# Binding an arginine-rich strand edge on a transposase

How does a small protein grip a surface that mixes exposed backbone, aromatic rings and positively charged arginines? It must cover the rings while giving partners to the polar groups it takes out of water. That is the task for a 73-residue minibinder against an IS204/IS1001/IS1096/IS1165 family transposase from Actinomycetes. All structures and binding outcomes here are computed, not measured.

Target sequence: MLGVLFPHLARLRIDDVHAAGPVVRIEASTLTGRVACPGCGSLSDRVHSRYERRLSDTAISDREVLIRLRVRRLFCDNPACSKKTFAEAVPDLAARYGRRTTVLERVLCAVALTLGGRAGARLTQRLAAAVSRMTLLRMVRALPDPEYATPRVLGVDDFALRRGHHYSTILIDVESRRPVDVSPGVPSLRRASAMESQQLIGYVWEE

Starting binder: MRSYIIDYTGPDGKRKLRLRLAVITSPILDLDNEEDQEKMDEIVDENKKEIKKIFKKKGIDLKNVGTDVREVN

Co-folded model of the target and the binder:
């Protein structure tokens, strides 16, 4: 049924659909199978990690739609390739760096081109897909220029974790929902994590 | 600054055993950006050895540890 109503989701596995207050959340995953490495063309299905992408989509029944999409990063198994891992693409759903489905982007761009930023932003609120005036203007500027690249992080200094980058860890046994009591002989996990990322400790309890 | 969750999942025939690592980075890592995913993967891999030891202490043999990464908020 979702495939008929949302054809752009037809190639995904839908894991859950529920209301979270004023928002409909759709949890989806990419299908399994081999994908080609963009660097060498070799096929892989060996998963390194999975990442959640968050995509806004067009509203349904005046409620905002948010898609949580679980995508894979795969190992490239070709020893001659310079890439160790690569992300699978979801070209029918969203641009590689986009935070909105292509369907929503087309609607918002049409709104911006027709009404301009201020009136357009007001309309998007009524469409339950509210974006700022500046977001609409950025979208219009990006459309006709394929050389308009997603901002990227450059420079080793911007990525350096050794100076003010710490991360802190809280290990949670998800089944018990209790923090894992790290034995006195395992201090390196907490110390290494705290030293590697700038800390703002978030304790997240699942379920 | 931005918060992330890394879930390390071990195979268990009757249940998922999952250890959750909360990570906060500066600068922000954009998980829709492949280069930033690679940087986050370094954090994932850095901690994976210790996570495997914890699973082993709980009596779970791991050839592969599943990892899932998401942004908080």
């Amino acid at each position: 049924m979702l495939g008929v109503l949302f054809p752009h989701l037809a190639r995904l596995r839908i894991d859950d659909v529920h209301a979270a207050g004023p928002v409909v959340r759709i949890e989806a995953s990419t299908l399994t199978g081999r994908v080609a490495c963009p660097g060498c063309g070799s096929l892989s299905d060996r998963v390194h990690s999975r990442y959640e992408r968050r995509l806004s989509d067009t509203a349904i029944s005046d409620r905002e739609v948010l898609i949580r999409l679980r995508v894979r990063r795969l190992f490239c198994d070709n020893p001659a390739c310079s890439k160790k891992t690569f992300a699978e693409a979801v070209p029918d759903l969203a641009a590689r760096y986009g935070r909105r489905t292509t369907v929503l982007e087309r609607v918002l761009c049409a709104v911006a081109l027709t009404l301009g930023g201020r009136a357009g932003a007001r309309l998007t609120q009524r469409l339950a897909a509210a974006v700022s005036r500046m977001t609409l203007l950025r979208m219009v500027r990006a459309l006709p220029d394929p050389e308009y690249a997603t901002p990227r992080v450059l420079g080793v200094d911007d990525f350096a974790l050794r100076r003010g980058h710490h991360y802190s860890t809280i290990l949670i046994d998800v089944e018990s929902r209790r923090p894992v009591d790290v034995s006195p002989g395992v201090p390196s996990l907490r110390r290494a994590s705290a030293m590697e990322s700038q800390q703002l400790i978030g304790y997240v309890w699942e379920e | 600054m931005r918060s992330y969750i890394i879930d390390y999942t071990g195979p268990d025939g009757k249940r998922k055993l999952r250890l959750r690592l909360a990570v906060i980075t500066s600068p922000i890592l954009d998980l829709d950006n492949e280069e930033d995913q690679e940087k986050m993967d370094e954090i994932v891999d850095e901690n994976k050895k210790e996570i495997k030891k914890i699973f082993k202490k709980k009596g779970i043999d791991l050839k592969n540890v599943g990892t899932d990464v998401r942004e908080v908020n």

Each trial alters the incumbent, the best design so far, which stays in place unless a variant beats it.

## The strands and the helix

Problem: Binder Glu50, in the helix, has no lasting target contact, while Arg70, in the third strand, rests against target Glu52. How does p.Glu50Asn+p.Arg70Lys compare with the incumbent?

Solution: Its predicted affinity falls far short. Lys70 still meets target Glu52, although the binder shifts. The contacts do not explain the loss.

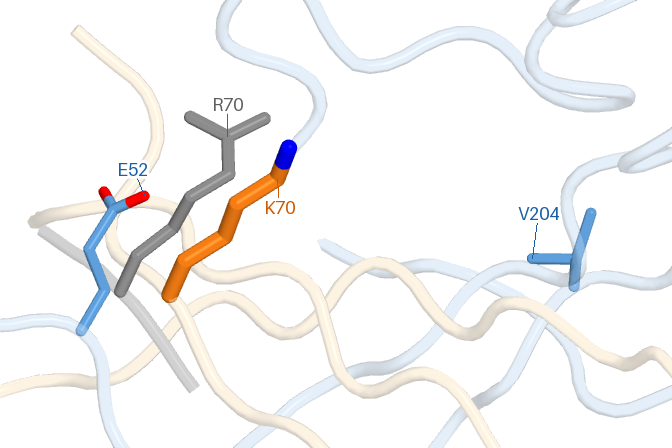
Binder p.Arg70Lys with target Glu52 and Val204, showing the old side chain in gray, the new in orange and the target's residues in blue. The close-ups each come from a single predicted structure, whose polar contacts are dashed; the text follows the consensus of the predictions, so the two can differ.

Problem: Binder Met1 makes no steady contact; helical Gln37 lies against and hydrogen-bonds to target Tyr51 and Arg73. What is the effect of p.Met1Gln+p.Gln37Asn?

Solution: Very unfavourable: predicted binding suffers greatly, and no reliable pose emerges. The shorter asparagine may not reach those partners, though this change is not isolated.

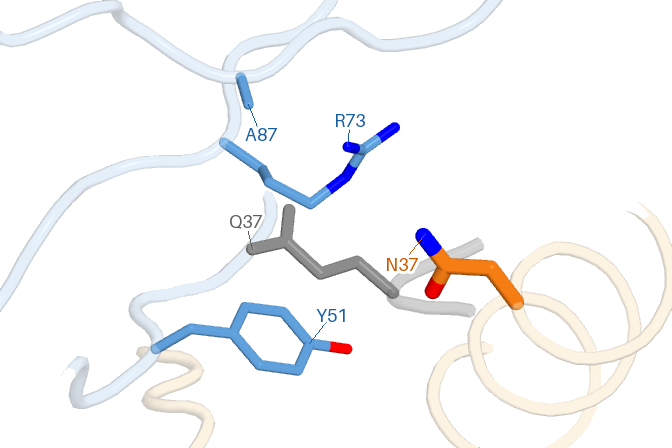
Binder p.Gln37Asn, laid onto the earlier pose, with target Tyr51, Arg73 and Ala87.

Problem: Binder Ala22, in the second strand, grazes target Ser168, Thr169 and Ile170; helical Ile51 grazes target Leu171. True or false: p.Ala22His+p.Ile51Phe and the incumbent are predicted to bind about equally?

Solution: True, so the incumbent stays. In a shifted pose, His22 brushes target residues 200–202 and Phe51 meets target Tyr203. Lost packing against target Arg50 and Arg53 may offset that aromatic contact.

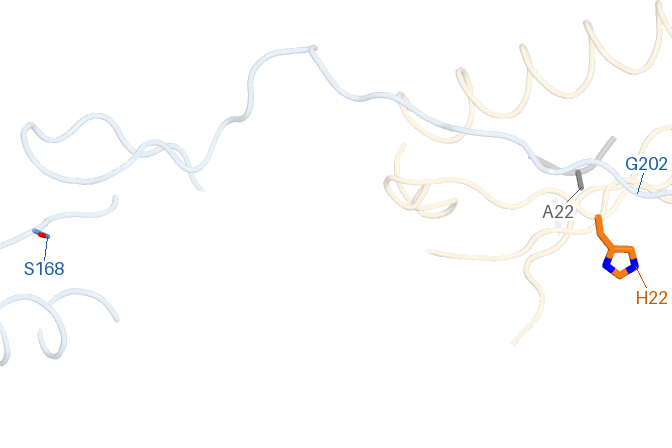
Binder p.Ala22His with target Ser168 and Gly202.

Problem: In the binder's second strand, Leu19 skims target Ile172, Asp173 and Val180, and Leu21 rests on target Thr169. Is p.Leu19Val+p.Leu21Ser favourable?

Solution: No, predicted binding weakens. The binder moves, both new residues only brush target Ile201, and binder Val69 loses its backbone bond to target Glu52. Smaller side chains may support the strand less well.

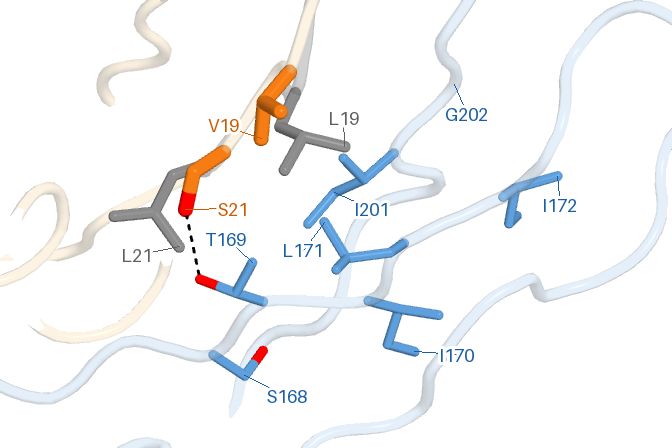
Binder p.Leu19Val+p.Leu21Ser with target residues 168–172, Ile201 and Gly202.

## The second strand and its surroundings

Problem: Binder Ser3, in the first strand, has no steady partner, and loop residue Pro27 grazes target His165. How does p.Ser3Glu+p.Pro27Asp compare with the incumbent?

Solution: It is predicted to outperform the incumbent and replaces it. Neither acid makes a lasting contact, but the pose shifts and binder Asp32 gains a hydrogen bond to target Arg54's backbone. The benefit is probably indirect.

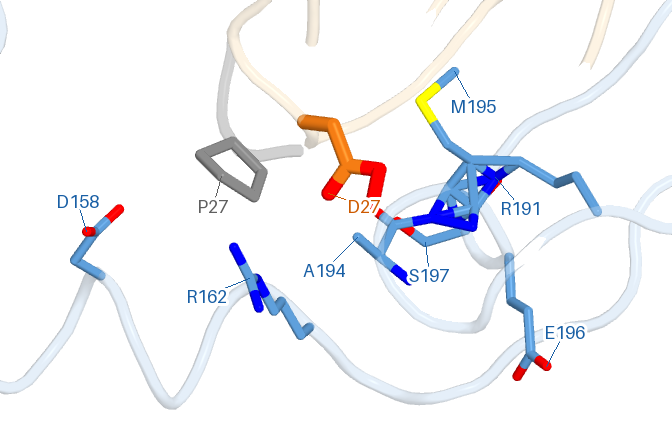
Binder p.Pro27Asp with target residues including Arg162, Arg191 and Glu196.

Problem: Binder Leu21 now skims target Thr169, Leu171, Ile201 and Gly202. Third-strand Asp68 lies against target Arg50 and forms a salt bridge with target Arg70. What does p.Leu21Ile+p.Asp68Asn do?

Solution: It is unfavourable: modelled binding suffers. Ile21 settles on target Thr169, but neutral Asn68 scarcely reaches either arginine. Losing the charge pair plausibly outweighs the added packing.

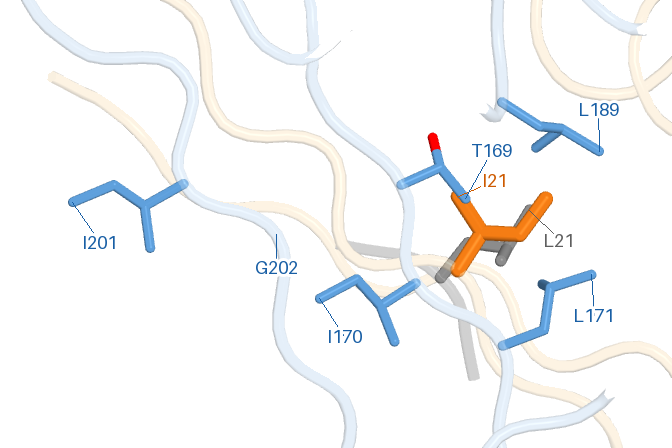
Binder p.Leu21Ile with target Thr169, Leu171, Ile201 and Gly202.

Problem: Binder Leu19 rests on target Leu171; helical Glu34 contacts target Ala87 and Tyr97 and pairs with target Arg96. True or false: p.Leu19Met+p.Glu34Asp leaves predicted binding about equal?

Solution: False; it is worse. Met19 only grazes target Ile172 and Val174, while Asp34 keeps target Tyr97 but switches its salt bridge to target Arg73. Shorter reach or looser strand packing could be responsible.

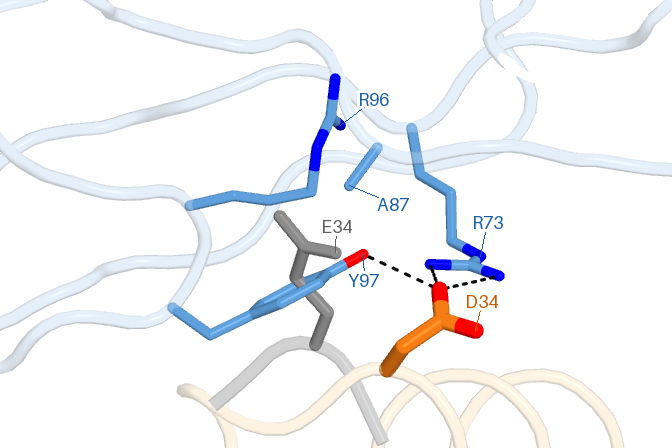
Binder p.Glu34Asp with target Arg73, Ala87, Arg96 and Tyr97.

Problem: Binder loop residue Asp12 has no steady partner; Ala22 lies against target Ile201 and bonds to its backbone. Is p.Asp12Ser+p.Ala22Ser favourable?

Solution: Yes, predicted binding improves, and both changes carry forward. Ser22 stays against target Ile201 but pairs its backbone with target Gln199. Binder Ser12 and Arg15 meet target Trp205, and binder Leu17 meets target Tyr203. Covering these rings may help, though neither change earns separate credit.

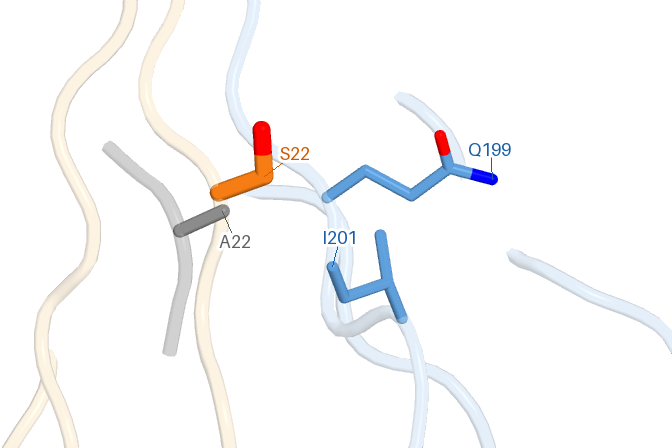
Binder p.Ala22Ser with target Gln199 and Ile201.

## The central loop and the helix

Problem: Binder Val23, in the second strand, contacts target Gln198, and loop residue Leu31 leans on target Tyr51. How does p.Val23Ser+p.Leu31Ser compare with the incumbent?

Solution: It falls far short in predicted affinity, with no dependable placement on the target. Small, polar serines probably cannot replace the hydrophobic packing.

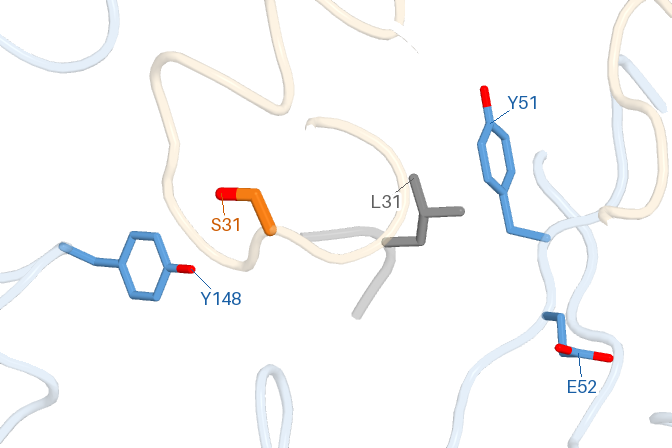
Binder p.Leu31Ser, laid onto the earlier pose, with target Tyr51, Glu52 and Tyr148.

Problem: Binder Leu31 sits against target Tyr51, while helical Lys39 has no regular partner. How would you characterise p.Leu31Phe+p.Lys39Gly?

Solution: Very unfavourable: computed binding drops sharply and the pose is uncertain. Phenylalanine may fit poorly where leucine sits, or glycine may loosen the helix.

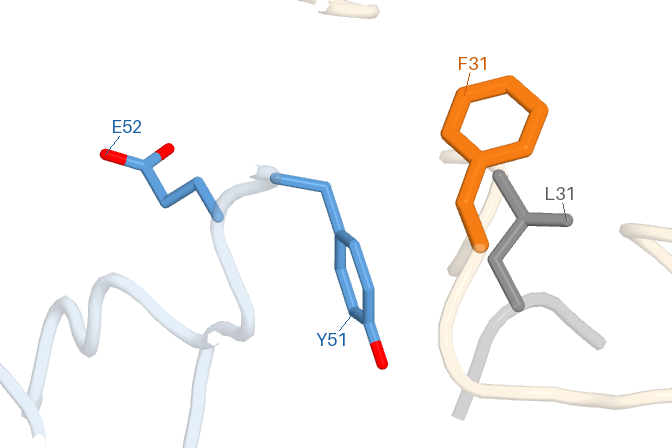
Binder p.Leu31Phe with target Tyr51 and Glu52.

Problem: Neither Lys39 nor Ile54 in the binder's helix steadily touches the target. True or false: p.Lys39Glu+p.Ile54Glu is predicted to match the incumbent?

Solution: False; predicted binding is worse. Neither glutamate finds a partner. Salt bridges form elsewhere, but the shifted central loop loses contacts with target Arg53, Arg54 and Tyr97, suggesting an indirect cost.

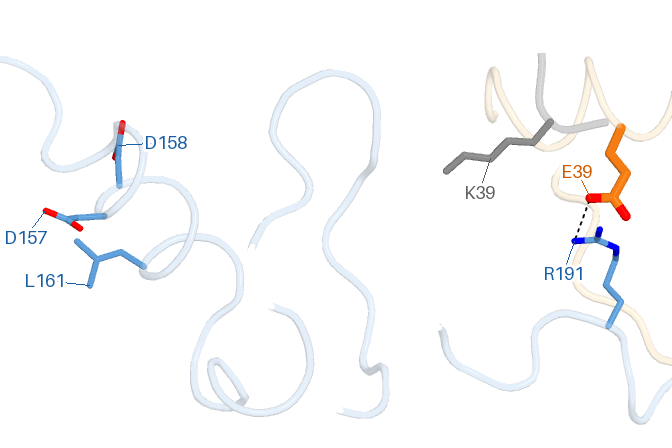
Binder p.Lys39Glu with target Asp157, Asp158, Leu161 and Arg191.

Problem: Binder Ser22 engages target Gln199 and Ile201, while loop residue Asp27 has no lasting contact. Is p.Ser22Tyr+p.Asp27Tyr favourable?

Solution: No, modelled binding is far weaker. Tyr27 reaches target Pro151, but Tyr22 only brushes target Gln199, and binder Arg20 loses its backbone bond to target Ile201. The tyrosines together may displace the second strand.

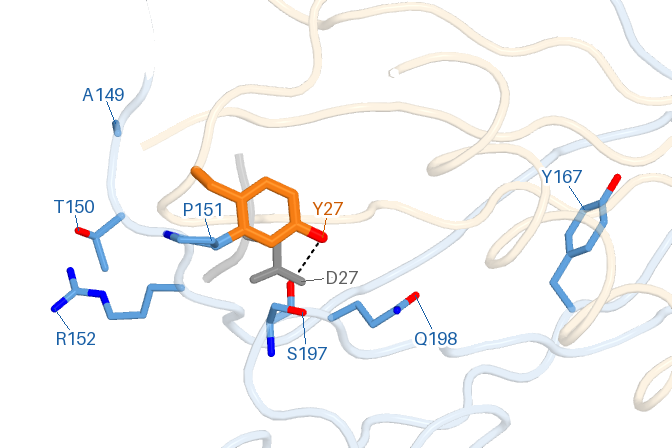
Binder p.Asp27Tyr with target residues including Pro151, Arg152 and Tyr167.

Problem: In the binder's helix, Met40 lies on target Tyr51 and Ile54 has no steady partner. How does p.Met40Trp+p.Ile54Lys compare with the incumbent?

Solution: Its predicted affinity falls short. Trp40 keeps target Tyr51 and Lys54 reaches target Leu200, but binder Leu31 leaves that tyrosine. Tryptophan may crowd the loop; alternatively, since both charged replacements accompany losses, position 54 may need a hydrophobic residue.

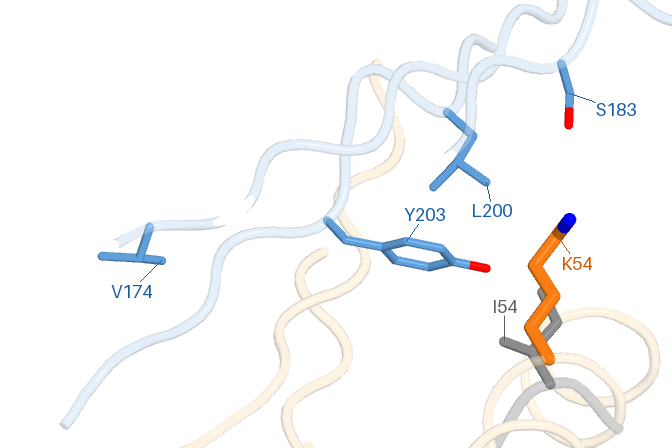
Binder p.Ile54Lys with target Val174, Ser183, Leu200 and Tyr203.

## The third strand and the loops

Problem: Binder loop residue Asn33 rests on target Tyr97, and Asp68 pairs with target Arg70. What is the effect of p.Asn33Asp+p.Asp68Glu?

Solution: Unfavourable: predicted binding suffers. Glu68 keeps the salt bridge, but Asp33 only skims the tyrosine, and binder Glu34 trades target Ala87 and Arg96 for target Lys83. That local rearrangement may be the cost.

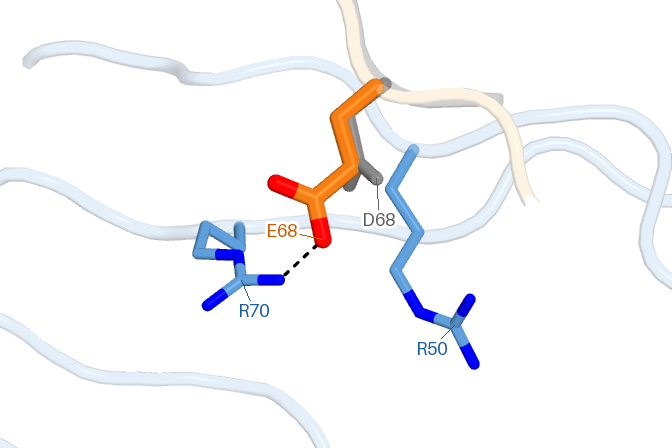
Binder p.Asp68Glu with target Arg50 and Arg70.

Problem: Binder loop residue Arg15 lies against target Trp205. Third-strand Val69 touches target Tyr51 and pairs its backbone with target Arg50 and Glu52. True or false: p.Arg15Phe+p.Val69Trp leaves predicted binding about equal?

Solution: False; it is far worse, with no trustworthy pose. Tryptophan may be too large for the strands to pair, although Phe15 could contribute.

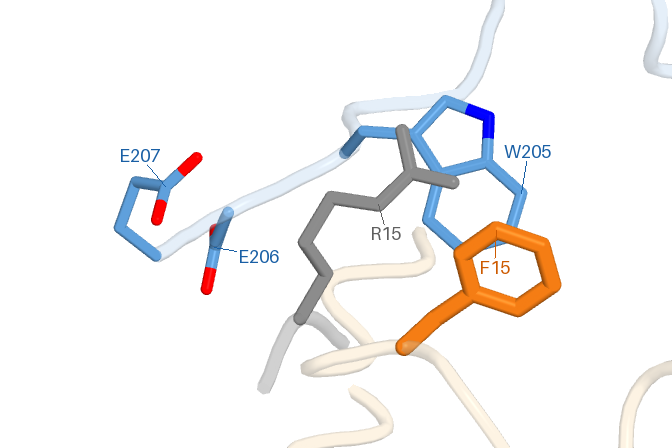
Binder p.Arg15Phe, laid onto the earlier pose, with target Trp205, Glu206 and Glu207.

Problem: Binder Thr67, in the third strand, contacts target Ser49 and bonds to target Arg50's backbone; neighbouring Asp68 pairs with target Arg70. Is p.Thr67Ile+p.Asp68Glu favourable?

Solution: No, computed binding weakens. Ile67 preserves its contacts, but Glu68 loses the salt bridge as the pose shifts. Both glutamate variants fare worse, with or without that bridge, so length may matter alongside charge.

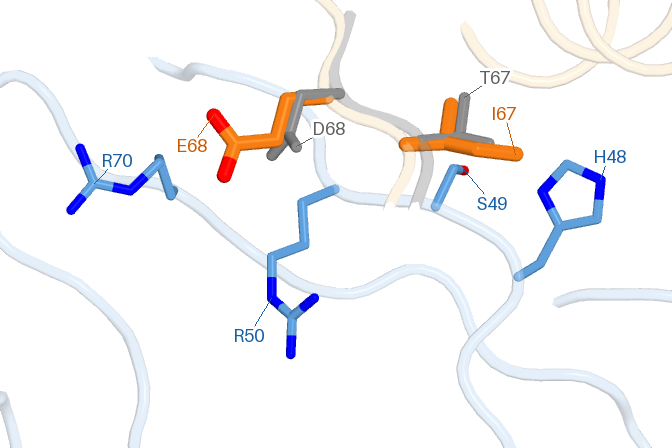
Binder p.Thr67Ile+p.Asp68Glu with target His48, Ser49, Arg50 and Arg70.

Problem: Binder loop residue Asp32 lies against target Arg53 in a salt bridge and hydrogen-bonds to target Arg54's backbone. Helical Lys48 grazes target His48. How does p.Asp32Asn+p.Lys48Leu compare with the incumbent?

Solution: It wins on predicted affinity and becomes the incumbent. Asn32 keeps both partners, with a hydrogen bond replacing the salt bridge, and Leu48 has no steady contact. Binder Ser12 and Leu17 leave target Trp205 and Tyr203, so those contacts appear dispensable. Leucine might steady the helix, but the contacts do not explain the gain.

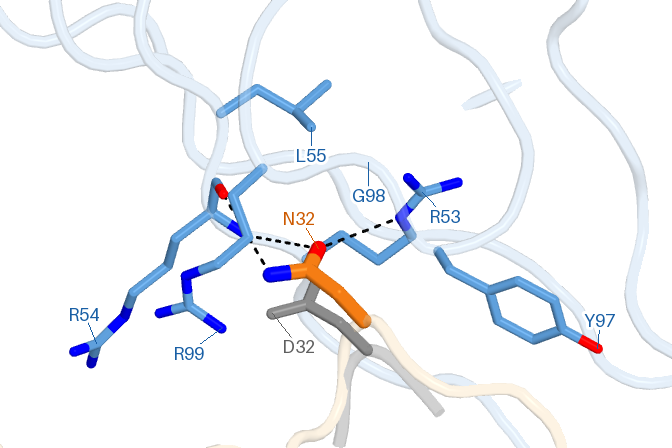
Binder p.Asp32Asn with target Arg53, Arg54, Tyr97 and Arg99.

Problem: Binder Lys58, in the helix, now has no lasting partner; Val69 still engages target Arg50, Tyr51 and Glu52. What does p.Lys58Phe+p.Val69Ile do?

Solution: It is unfavourable: predicted binding suffers. The pose shifts, yet Ile69 keeps valine's contacts and Phe58 makes no steady ones, leaving the cause unclear.

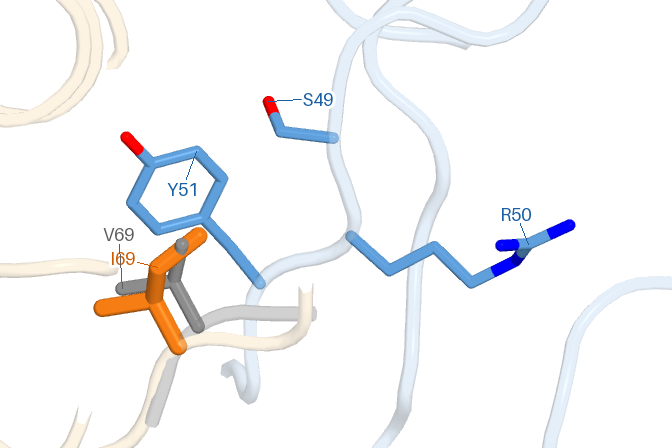
Binder p.Val69Ile with target Ser49, Arg50 and Tyr51.

## The whole interface

The best design carries p.Ser3Glu+p.Asp12Ser+p.Ala22Ser+p.Pro27Asp+p.Asp32Asn+p.Lys48Leu. It is predicted to bind far better than the start, with a confidently modelled interface.

Final binder: MREYIIDYTGPSGKRKLRLRLSVITSDILDLNNEEDQEKMDEIVDENLKEIKKIFKKKGIDLKNVGTDVREVN

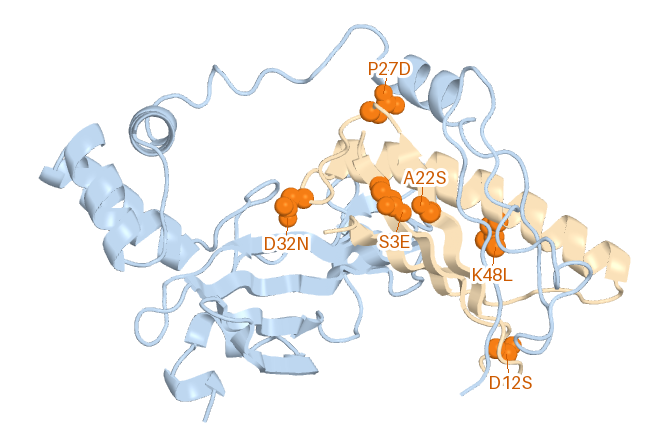
The final complex, with the target pale blue, the binder pale orange and side chains that differ from the start as orange spheres.

What does this target want? The predictions favour a binder strand, here positions 67–71, paired along target Arg50 to Arg54. Around target Tyr51 they favour moderately sized hydrophobic residues, binder Leu31, Met40 and Val69, with hydrogen bonds from binder Gln37 and Asp41. Binder acids Asp30, Glu34, Glu38 and Asp68 answer target Arg99, Arg96, Arg73 and Arg70 respectively, while neutral amides serve at binder positions 32 and 33. The second strand's partners vary, but the best design holds leucines at 19 and 21 and serine at 22.

Because the changes come in pairs, each single-position lesson is an inference. With that caution, the predictions favour keeping the length of binder Glu34, Gln37 and Asp68, and avoiding aromatic bulk at 31, 40 and 69, serine at 31, and charge at 54.